Target, the cyclic di-GMP phosphodiesterase response regulator RpfG from Clostridia (possibly a single domain of it): MLWNLTLALFYVLLARDRVTAIHCKNVAKYAAAIGNVLGLSPEEIKEVYIASLLHDVGKIGLPDRLLKTTRKYTRWEKQMVQQHVVIGRNLLASLGFSKAIVDGVYYHHERYDGMGYIKGLIGDQIPLFGRIIAIADTFDALTSKRPYRDPLPVHQAIGILKDSNGQFDPELLKCFLQSVELLRIDVR

Starting design, a 67-residue minibinder: SDVERLLRAVLAVLEFLTRYFGDDDLFRAFRRFRRRVVRRGIDSEDEIKRAVQEFFDEVERLRRRRR

Predicted starting complex, target first:
């Protein structure tokens, strides 16, 4: 039952915003790899995969203008876009997804240094799945082809992650770097 | 069937979105989607994906008319 809801939400996201849906699929792969190196149980790996696959699902509730613009957002537009984590939280909680999955979606834009959104949580206050997704999300954003940006080579993306200056959980970043070597991630 | 289960889940998701946002354009688009699904007898994933795309196209069309 939960998997049918997950697929339904993913197909709704895919229909709403194909680029975002493809991004989410990649992030789910990377998040599961981090979870595997971290030693999460098979059930926890399934949950972080689902949380990652659906992490941007709240974007289905945003106006087309915000999803499709190539212009720089105004301050108000940035605040509206940030609501995708609130919308996603509310959708998944109402549909009966686990707290771990819902928290992963809600907190995936928190920064380990406390400078993120929506709550500004610091360090280990950020739920584990939120910390995992933050790394996977940033890596895919750097290494995937985007409408107005060429992908970076994996080694440059890794350099940027390492130079993030407290943005990511350092233990989870180490797990991600190990997963890149084990899985031979190549995004050329 | 697996397609029928997925379609029921999609219907549940779209109905939830319609109620959550409380938007008249979403309600009208959802009613049209539901009628279409029943009439056409959708029985493949590709048909489900297309029907969902038509739902969002209809919402956008209705919103443009209200300008």
């Amino acid at each position: 039952m939960l998997w049918n809801l997950t697929l339904a939400l993913f197909y709704v996201l895919l229909a709403r915003d194909r680029v975002t849906a493809i991004h989410c699929k990649n992030v789910a792969k990377y998040a599961a790899a981090i979870g595997n190196v971290l030693g999460l149980s098979p059930e926890e790996i399934k949950e972080v995969y689902i949380a990652s696959l659906l992490h941007d699902v709240g974007k289905i509730g945003l106006p087309d203008r915000l999803l499709k613009t190539t212009r720089k957002y105004t301050r108000w537009e940035k605040q509206m876009v940030q609501q995708h984590v609130v919308i996603g939280r509310n959708l998944l909680a109402s549909l009966g997804f686990s707290k771990a999955i819902v928290d992963g979606v809600y907190y995936h834009h928190e920064r380990y240094d406390g400078m993120g959104y929506i709550k500004g949580l610091i360090g280990d206050q950020i739920p584990l799945f939120g910390r995992i997704i933050a790394i996977a999300d940033t890596f895919d954003a750097l290494t995937s082809k985007r409408p107005y940006r060429d992908p970076l080579p994996v080694h440059q993306a890794i350099g940027i992650l390492k130079d993030s200056n407290g943005q990511f959980d350092p233990e989870l970043l180490k797990c991600f770097l190990q997963s890149v070597e084990l899985l031979r991630i190549d995004v050329r | 069937s697996d397609v029928e289960r997925l379609l029921r889940a999609v219907l549940a998701v779209l109905e939830f979105l319609t109620r959550y946002f409380g938007d008249d354009d979403l309600f009208r688009a959802f009613r049209r989607f539901r009628r279409r699904v029943v009439r056409r007898g959708i029985d493949s994933e590709d048909e489900i994906k297309r029907a969902v795309q038509e739902f969002f196209d209809e919402v956008e069309r209705l919103r443009r008319r209200r300008r």

The site was a helical, largely nonpolar surface of the target. The binder's first helix lay across a stretch from Asn4 to Val12 and reached Ile60, Gly61, Asn90, Leu91 and Ser94. Its third helix met the target's Tyr11, Val12, Ala15 and Arg16, and passed near Asp64. All structures and outcomes here were computed, and none has been tested in the laboratory. Each round made one substitution in the template, meaning the best design up to that point, and was judged against it.

The first round changed binder Glu60 to Arg. The glutamate had sat on the third helix, close to the like charge of target Asp64. The substitution was predicted to be helpful, and Arg60 entered the template. It formed a salt bridge with Asp64, while binder Arg63 no longer lay near target Arg16. Turning repulsion into attraction probably outweighed the arginine's own proximity to the target's positive Arg16 and Lys68.

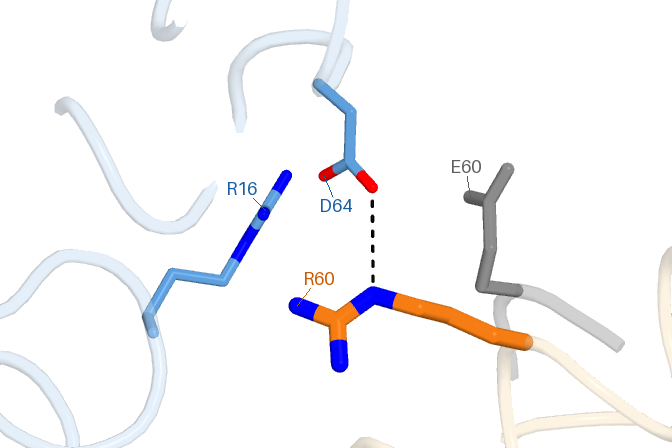
Glu60 to Arg beside Arg16 and Asp64, with the old side chain in gray, the new one in orange and target residues in blue. These views use one predicted model apiece and draw its polar contacts as dashes; the description keeps to bonds found in a majority of the models.

Next door, binder Val59, which had no consistent contact with the target, went to Trp. This was predicted to be helpful and was carried forward. The indole rested against target Arg16, and binder Phe21 picked up target Ile87. A broad aromatic ring suits an arginine side chain, and it likely bridged a gap that valine was too short to cross.

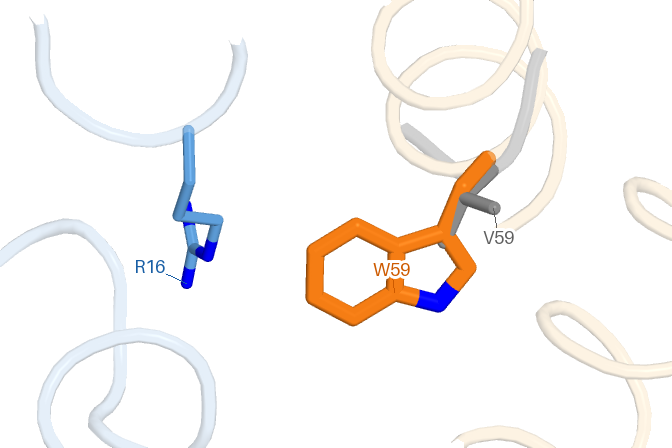
Val59 to Trp, with target Arg16.

Round three changed Lys49 to Met, where the binder's third helix lay against target Tyr11. The prediction was that this was harmful. Methionine kept Tyr11 and added the target's Leu14 and Ala15, so the contacts did not explain the result.

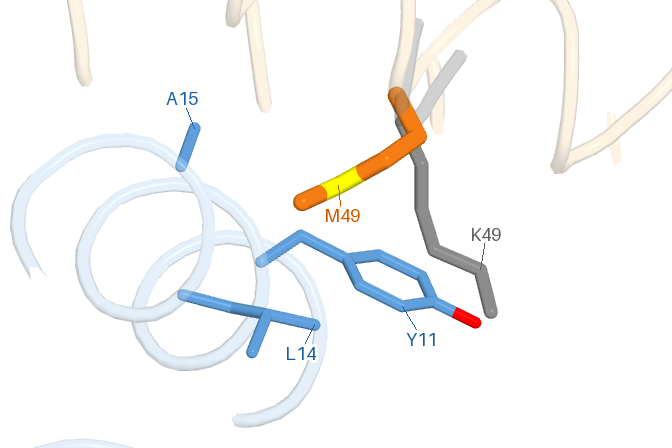
Lys49 to Met, with target Tyr11, Leu14 and Ala15.

On the binder's first helix, Leu6 nestled among target Leu7, Ala8 and Tyr11. Changing Leu6 to Phe was predicted to be harmful. The ring touched the same residues, but binder Glu45 lost its hydrogen bond and packing with Tyr11. The bulkier side chain may have disturbed the fit around that tyrosine, at a cost that new contacts elsewhere did not repay.

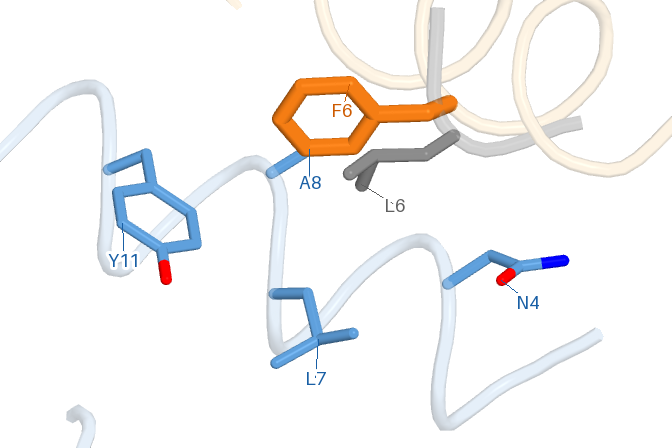
Leu6 to Phe, with target Asn4, Leu7, Ala8 and Tyr11.

Round five took Phe16 to Pro in the middle of the same helix, where the ring had covered target Leu91 and Ser94. It was predicted to be very harmful. Proline retained only Leu91, and the losses elsewhere included the hydrogen bond from binder Tyr20 to target Asn90. Proline lacks the amide hydrogen that a helix needs, so it probably distorted the backbone as well as removing aromatic surface.

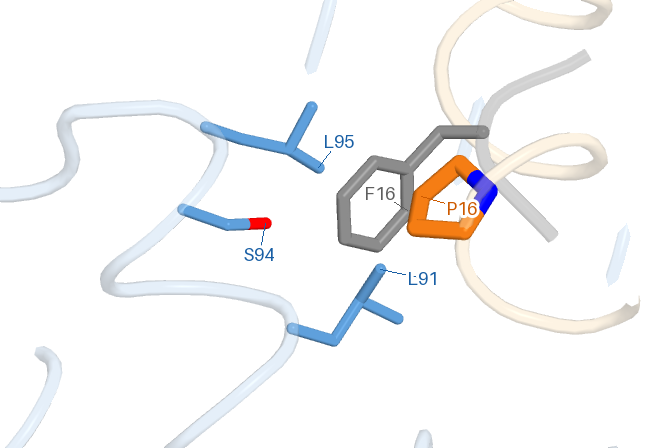
Phe16 to Pro, with target Leu91, Ser94 and Leu95.

Binder Lys49, still alongside target Tyr11, was next changed to Arg. This substitution was predicted to be harmful. Arginine left Tyr11 and only grazed target Leu14, and binder Trp59 came away from target Arg16. Since neither methionine nor arginine matched lysine, the position seemed to need more than a long chain or a positive charge alone.

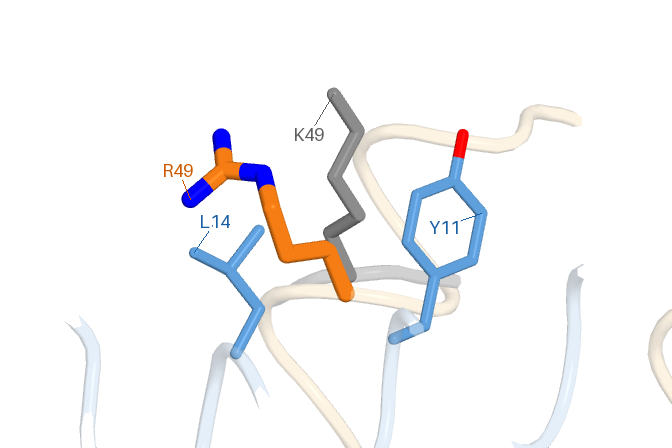
Lys49 to Arg, with target Tyr11 and Leu14.

Round seven changed binder Phe21 to Thr, replacing a ring that lay over target Gly61 and Ile87. A harmful effect was predicted. Threonine scarcely reached Gly61 and lost Ile87, and the hydrogen bond between binder Tyr20 and target Asn90 disappeared. Glycine leaves room for a ring to approach the backbone, and a short side chain probably left that space unfilled.

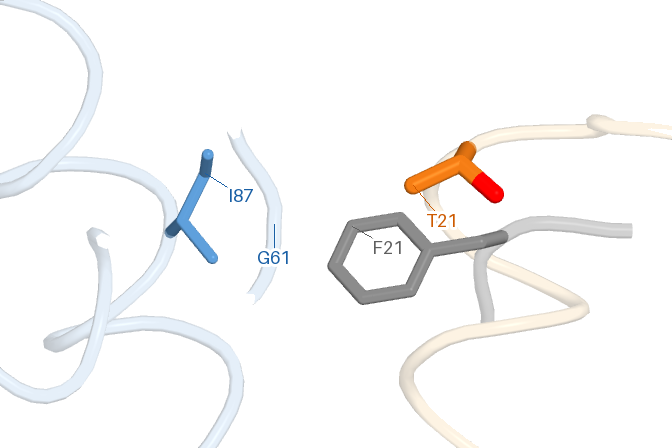
Phe21 to Thr, with target Gly61 and Ile87.

Val52, on the binder's third helix, faced target Val12 and Ala15. Changing Val52 to Phe was predicted to be very harmful. The binder could no longer be placed reliably on the target, so there were no contacts to interpret. A rigid ring may have been too large for the space between the helices.

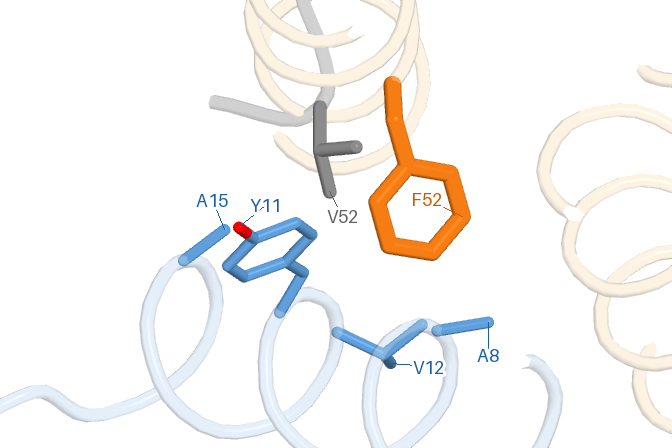
Val52 to Phe, with target Ala8, Tyr11, Val12 and Ala15.

Round nine tried Phe21 to Tyr, adding a hydroxyl to the binder ring that covered target Gly61 and Ile87. It was predicted to be harmful. Tyrosine kept both contacts and hydrogen-bonded to the Gly61 backbone, while neighboring Tyr20 shifted its packing from target Asn90 to Ile87. The new bond may not have paid for that shift or for taking the hydroxyl out of water.

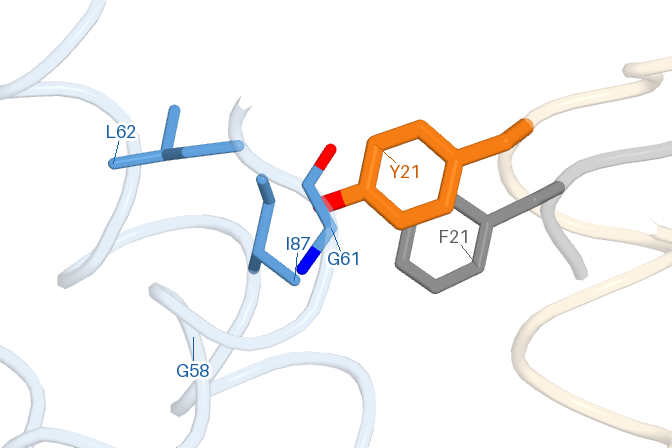
Phe21 to Tyr, with target Gly58, Gly61, Leu62 and Ile87.

Round ten changed binder Val52 to Trp, opposite target Val12 and Ala15. The predicted effect was very harmful. As with phenylalanine, no trustworthy binding arrangement emerged, which strengthened the inference that an aromatic ring did not fit here.

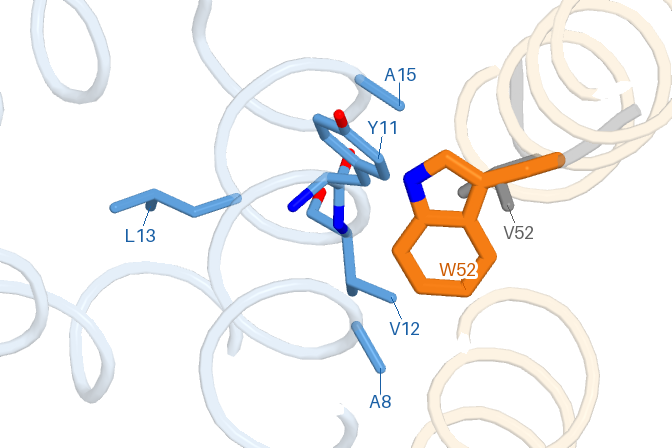
Val52 to Trp, laid onto the earlier design's pose, with target Ala8, Tyr11, Val12, Leu13 and Ala15.

Binder Tyr20 hydrogen-bonded to target Asn90 and leaned on both it and Leu91. The substitution of Tyr20 to Trp was predicted to be very harmful. Tryptophan still touched Asn90 but lost the hydrogen bond and Leu91, and binder Phe21 lost target Ile87. Tyrosine apparently supplied both a well-placed hydroxyl and a ring small enough to sit beside its neighbor.

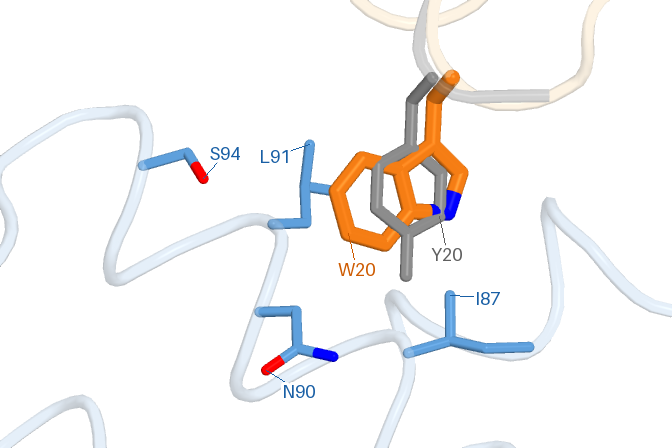
Tyr20 to Trp, with target Ile87, Asn90, Leu91 and Ser94.

Round twelve changed binder Leu6 to Ile at its contact with target Leu7, Ala8 and Tyr11. This was predicted to be harmful. Isoleucine traded Ala8 for target Asn4, which binder Ala9 no longer touched, and binder Trp59 lost target Arg16. The two side chains are the same size, so branching next to the backbone was the likely problem.

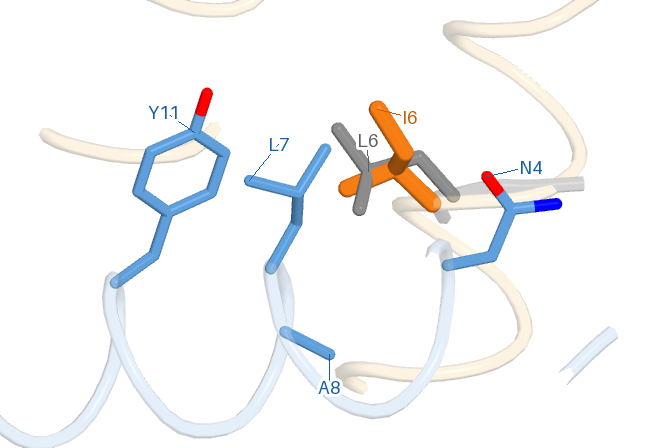
Leu6 to Ile, with target Asn4, Leu7, Ala8 and Tyr11.

In round thirteen, the binder residue against target Val12 and Ala15 went from Val52 to Leu. The change was predicted to be very helpful, and Leu52 joined Trp59 and Arg60 in the template. Leucine kept Val12 and exchanged Ala15 for target Tyr11. One extra carbon on a flexible chain probably filled the space without the crowding of a ring, and leucine also suits a helix better than valine does.

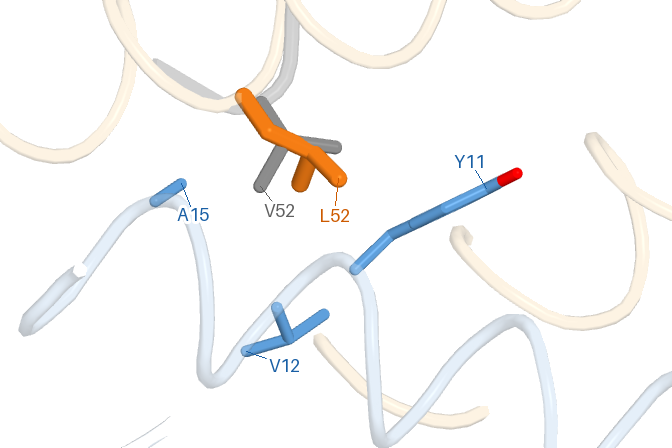
Val52 to Leu, with target Tyr11, Val12 and Ala15.

Round fourteen changed Val13 to Ala, where the binder's first helix rested on target Leu9. It was predicted to be harmful. Alanine made only marginal contact with Leu9, and although binder Phe56 gained target Ile60, removing two methyl groups likely left a gap in the nonpolar packing.

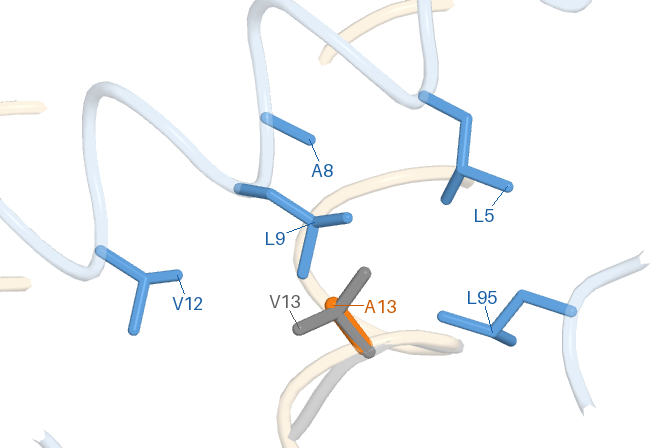
Val13 to Ala, with target Leu5, Ala8, Leu9, Val12 and Leu95.

The adjacent binder residue, Ala12, had no lasting contact with the target. Changing Ala12 to Lys was predicted to be harmless but no improvement, and the template stayed as it was. Lysine reached target Leu95, while binder Arg60 lost a hydrogen bond to the backbone of target Arg16. This position probably lay near enough to the edge for the charge to stay in water.

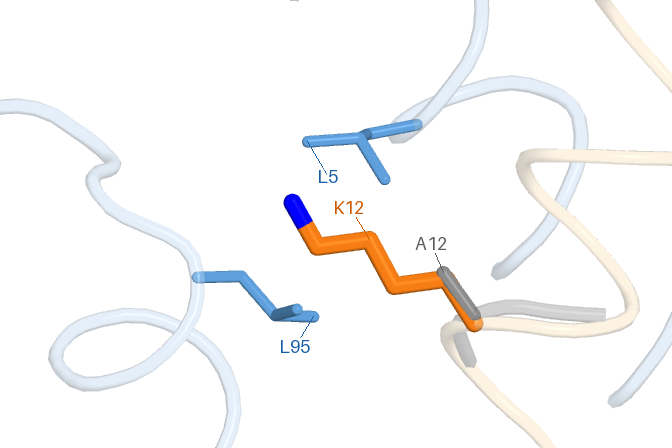
Ala12 to Lys, with target Leu5 and Leu95.

Round sixteen took binder Leu6 to Tyr, amid target Leu7, Ala8 and Tyr11. The result was predicted to be very harmful. Tyrosine held on to Leu7 alone, and binder Glu45 stopped packing against target Tyr11. Together with phenylalanine and isoleucine, this suggested a spot shaped for leucine and especially unsuited to a large ring with a polar tip.

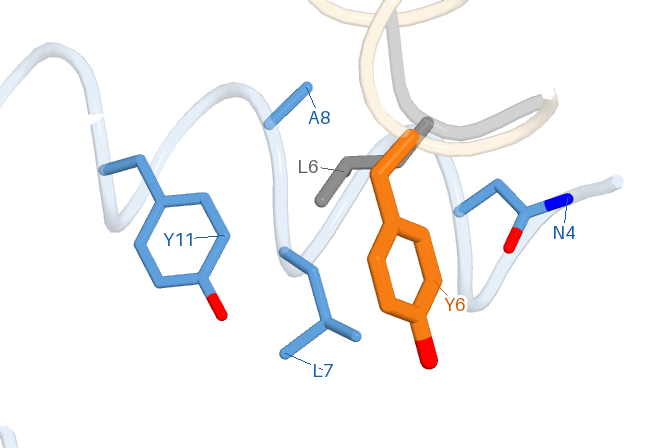
Leu6 to Tyr, with target Asn4, Leu7, Ala8 and Tyr11.

Binder Arg5 only brushed target Asn4. Changing Arg5 to Ala was predicted to be harmless, leaving the design about level with the template, and it was not adopted. Alanine was just as loosely associated with Asn4, so the long charged chain had probably added little to the interface.

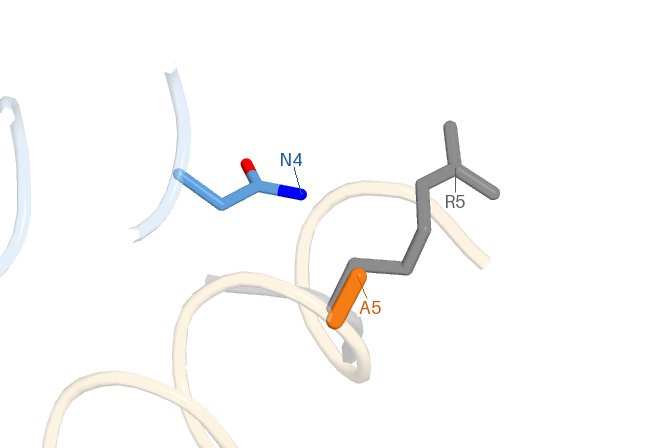
Arg5 to Ala, with target Asn4.

Round eighteen changed binder Leu52 to Gln, at its contact with target Tyr11 and Val12. This was predicted to be very harmful. Glutamine touched the same two residues, but binder Leu6, Ala9 and Trp59 lost their respective contacts with target Ala8, Leu5 and Arg16. Burying an amide against a nonpolar surface was the likely cost, since glutamine had enough reach.

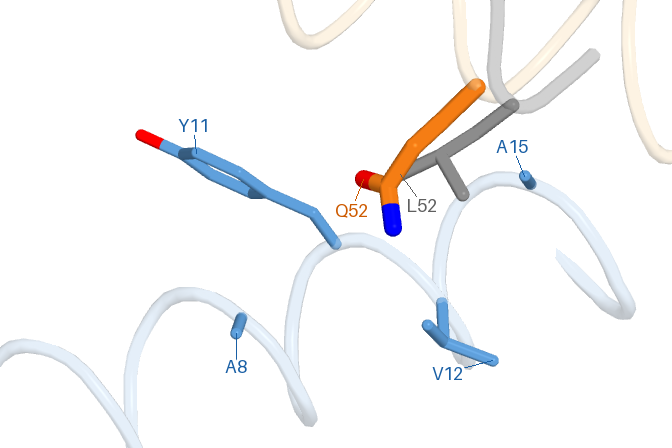
Leu52 to Gln, with target Ala8, Tyr11, Val12 and Ala15.

The best design overall came from round thirteen and combined Glu60 to Arg, Val59 to Trp and Val52 to Leu, all on the third helix. It was predicted to be far better than the starting design, and its interface was modelled with confidence.

Final design: SDVERLLRAVLAVLEFLTRYFGDDDLFRAFRRFRRRVVRRGIDSEDEIKRALQEFFDEWRRLRRRRR

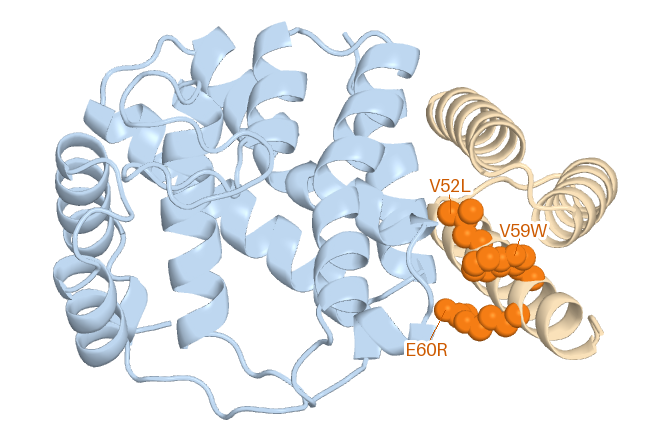
The final complex, with the target in pale blue, the binder in pale orange and the side chains that differ from the start as orange spheres.

For this target, the predictions favored closely fitted nonpolar side chains around its Ala8, Leu9, Tyr11 and Val12: leucine at binder positions 6 and 52, and valine over alanine at 13. Target Tyr11 was also flanked by binder Glu45 and Lys49, and the lysine did better than either replacement. Further along the binder's first helix, the predictions favored Phe16 over target Leu91, Tyr20 hydrogen-bonded to target Asn90, and Phe21 over target Gly61 and Ile87. At the charged edge, they favored tryptophan at binder position 59 against target Arg16, and arginine at 60 opposite target Asp64. Binder Phe56 also spanned target Val12, Ala15 and Arg16 but was never varied, while binder positions 5 and 12 tolerated the one change tried at each.

The predictions argued against aromatic rings at binder positions 6 and 52, isoleucine at 6, a polar amide at 52, proline at 16, tryptophan at 20, threonine or tyrosine at 21, and a negative charge facing target Asp64. Added contacts, even a new hydrogen bond, did not reliably improve a design, and matching each side chain's shape and polarity to its spot appeared to matter more.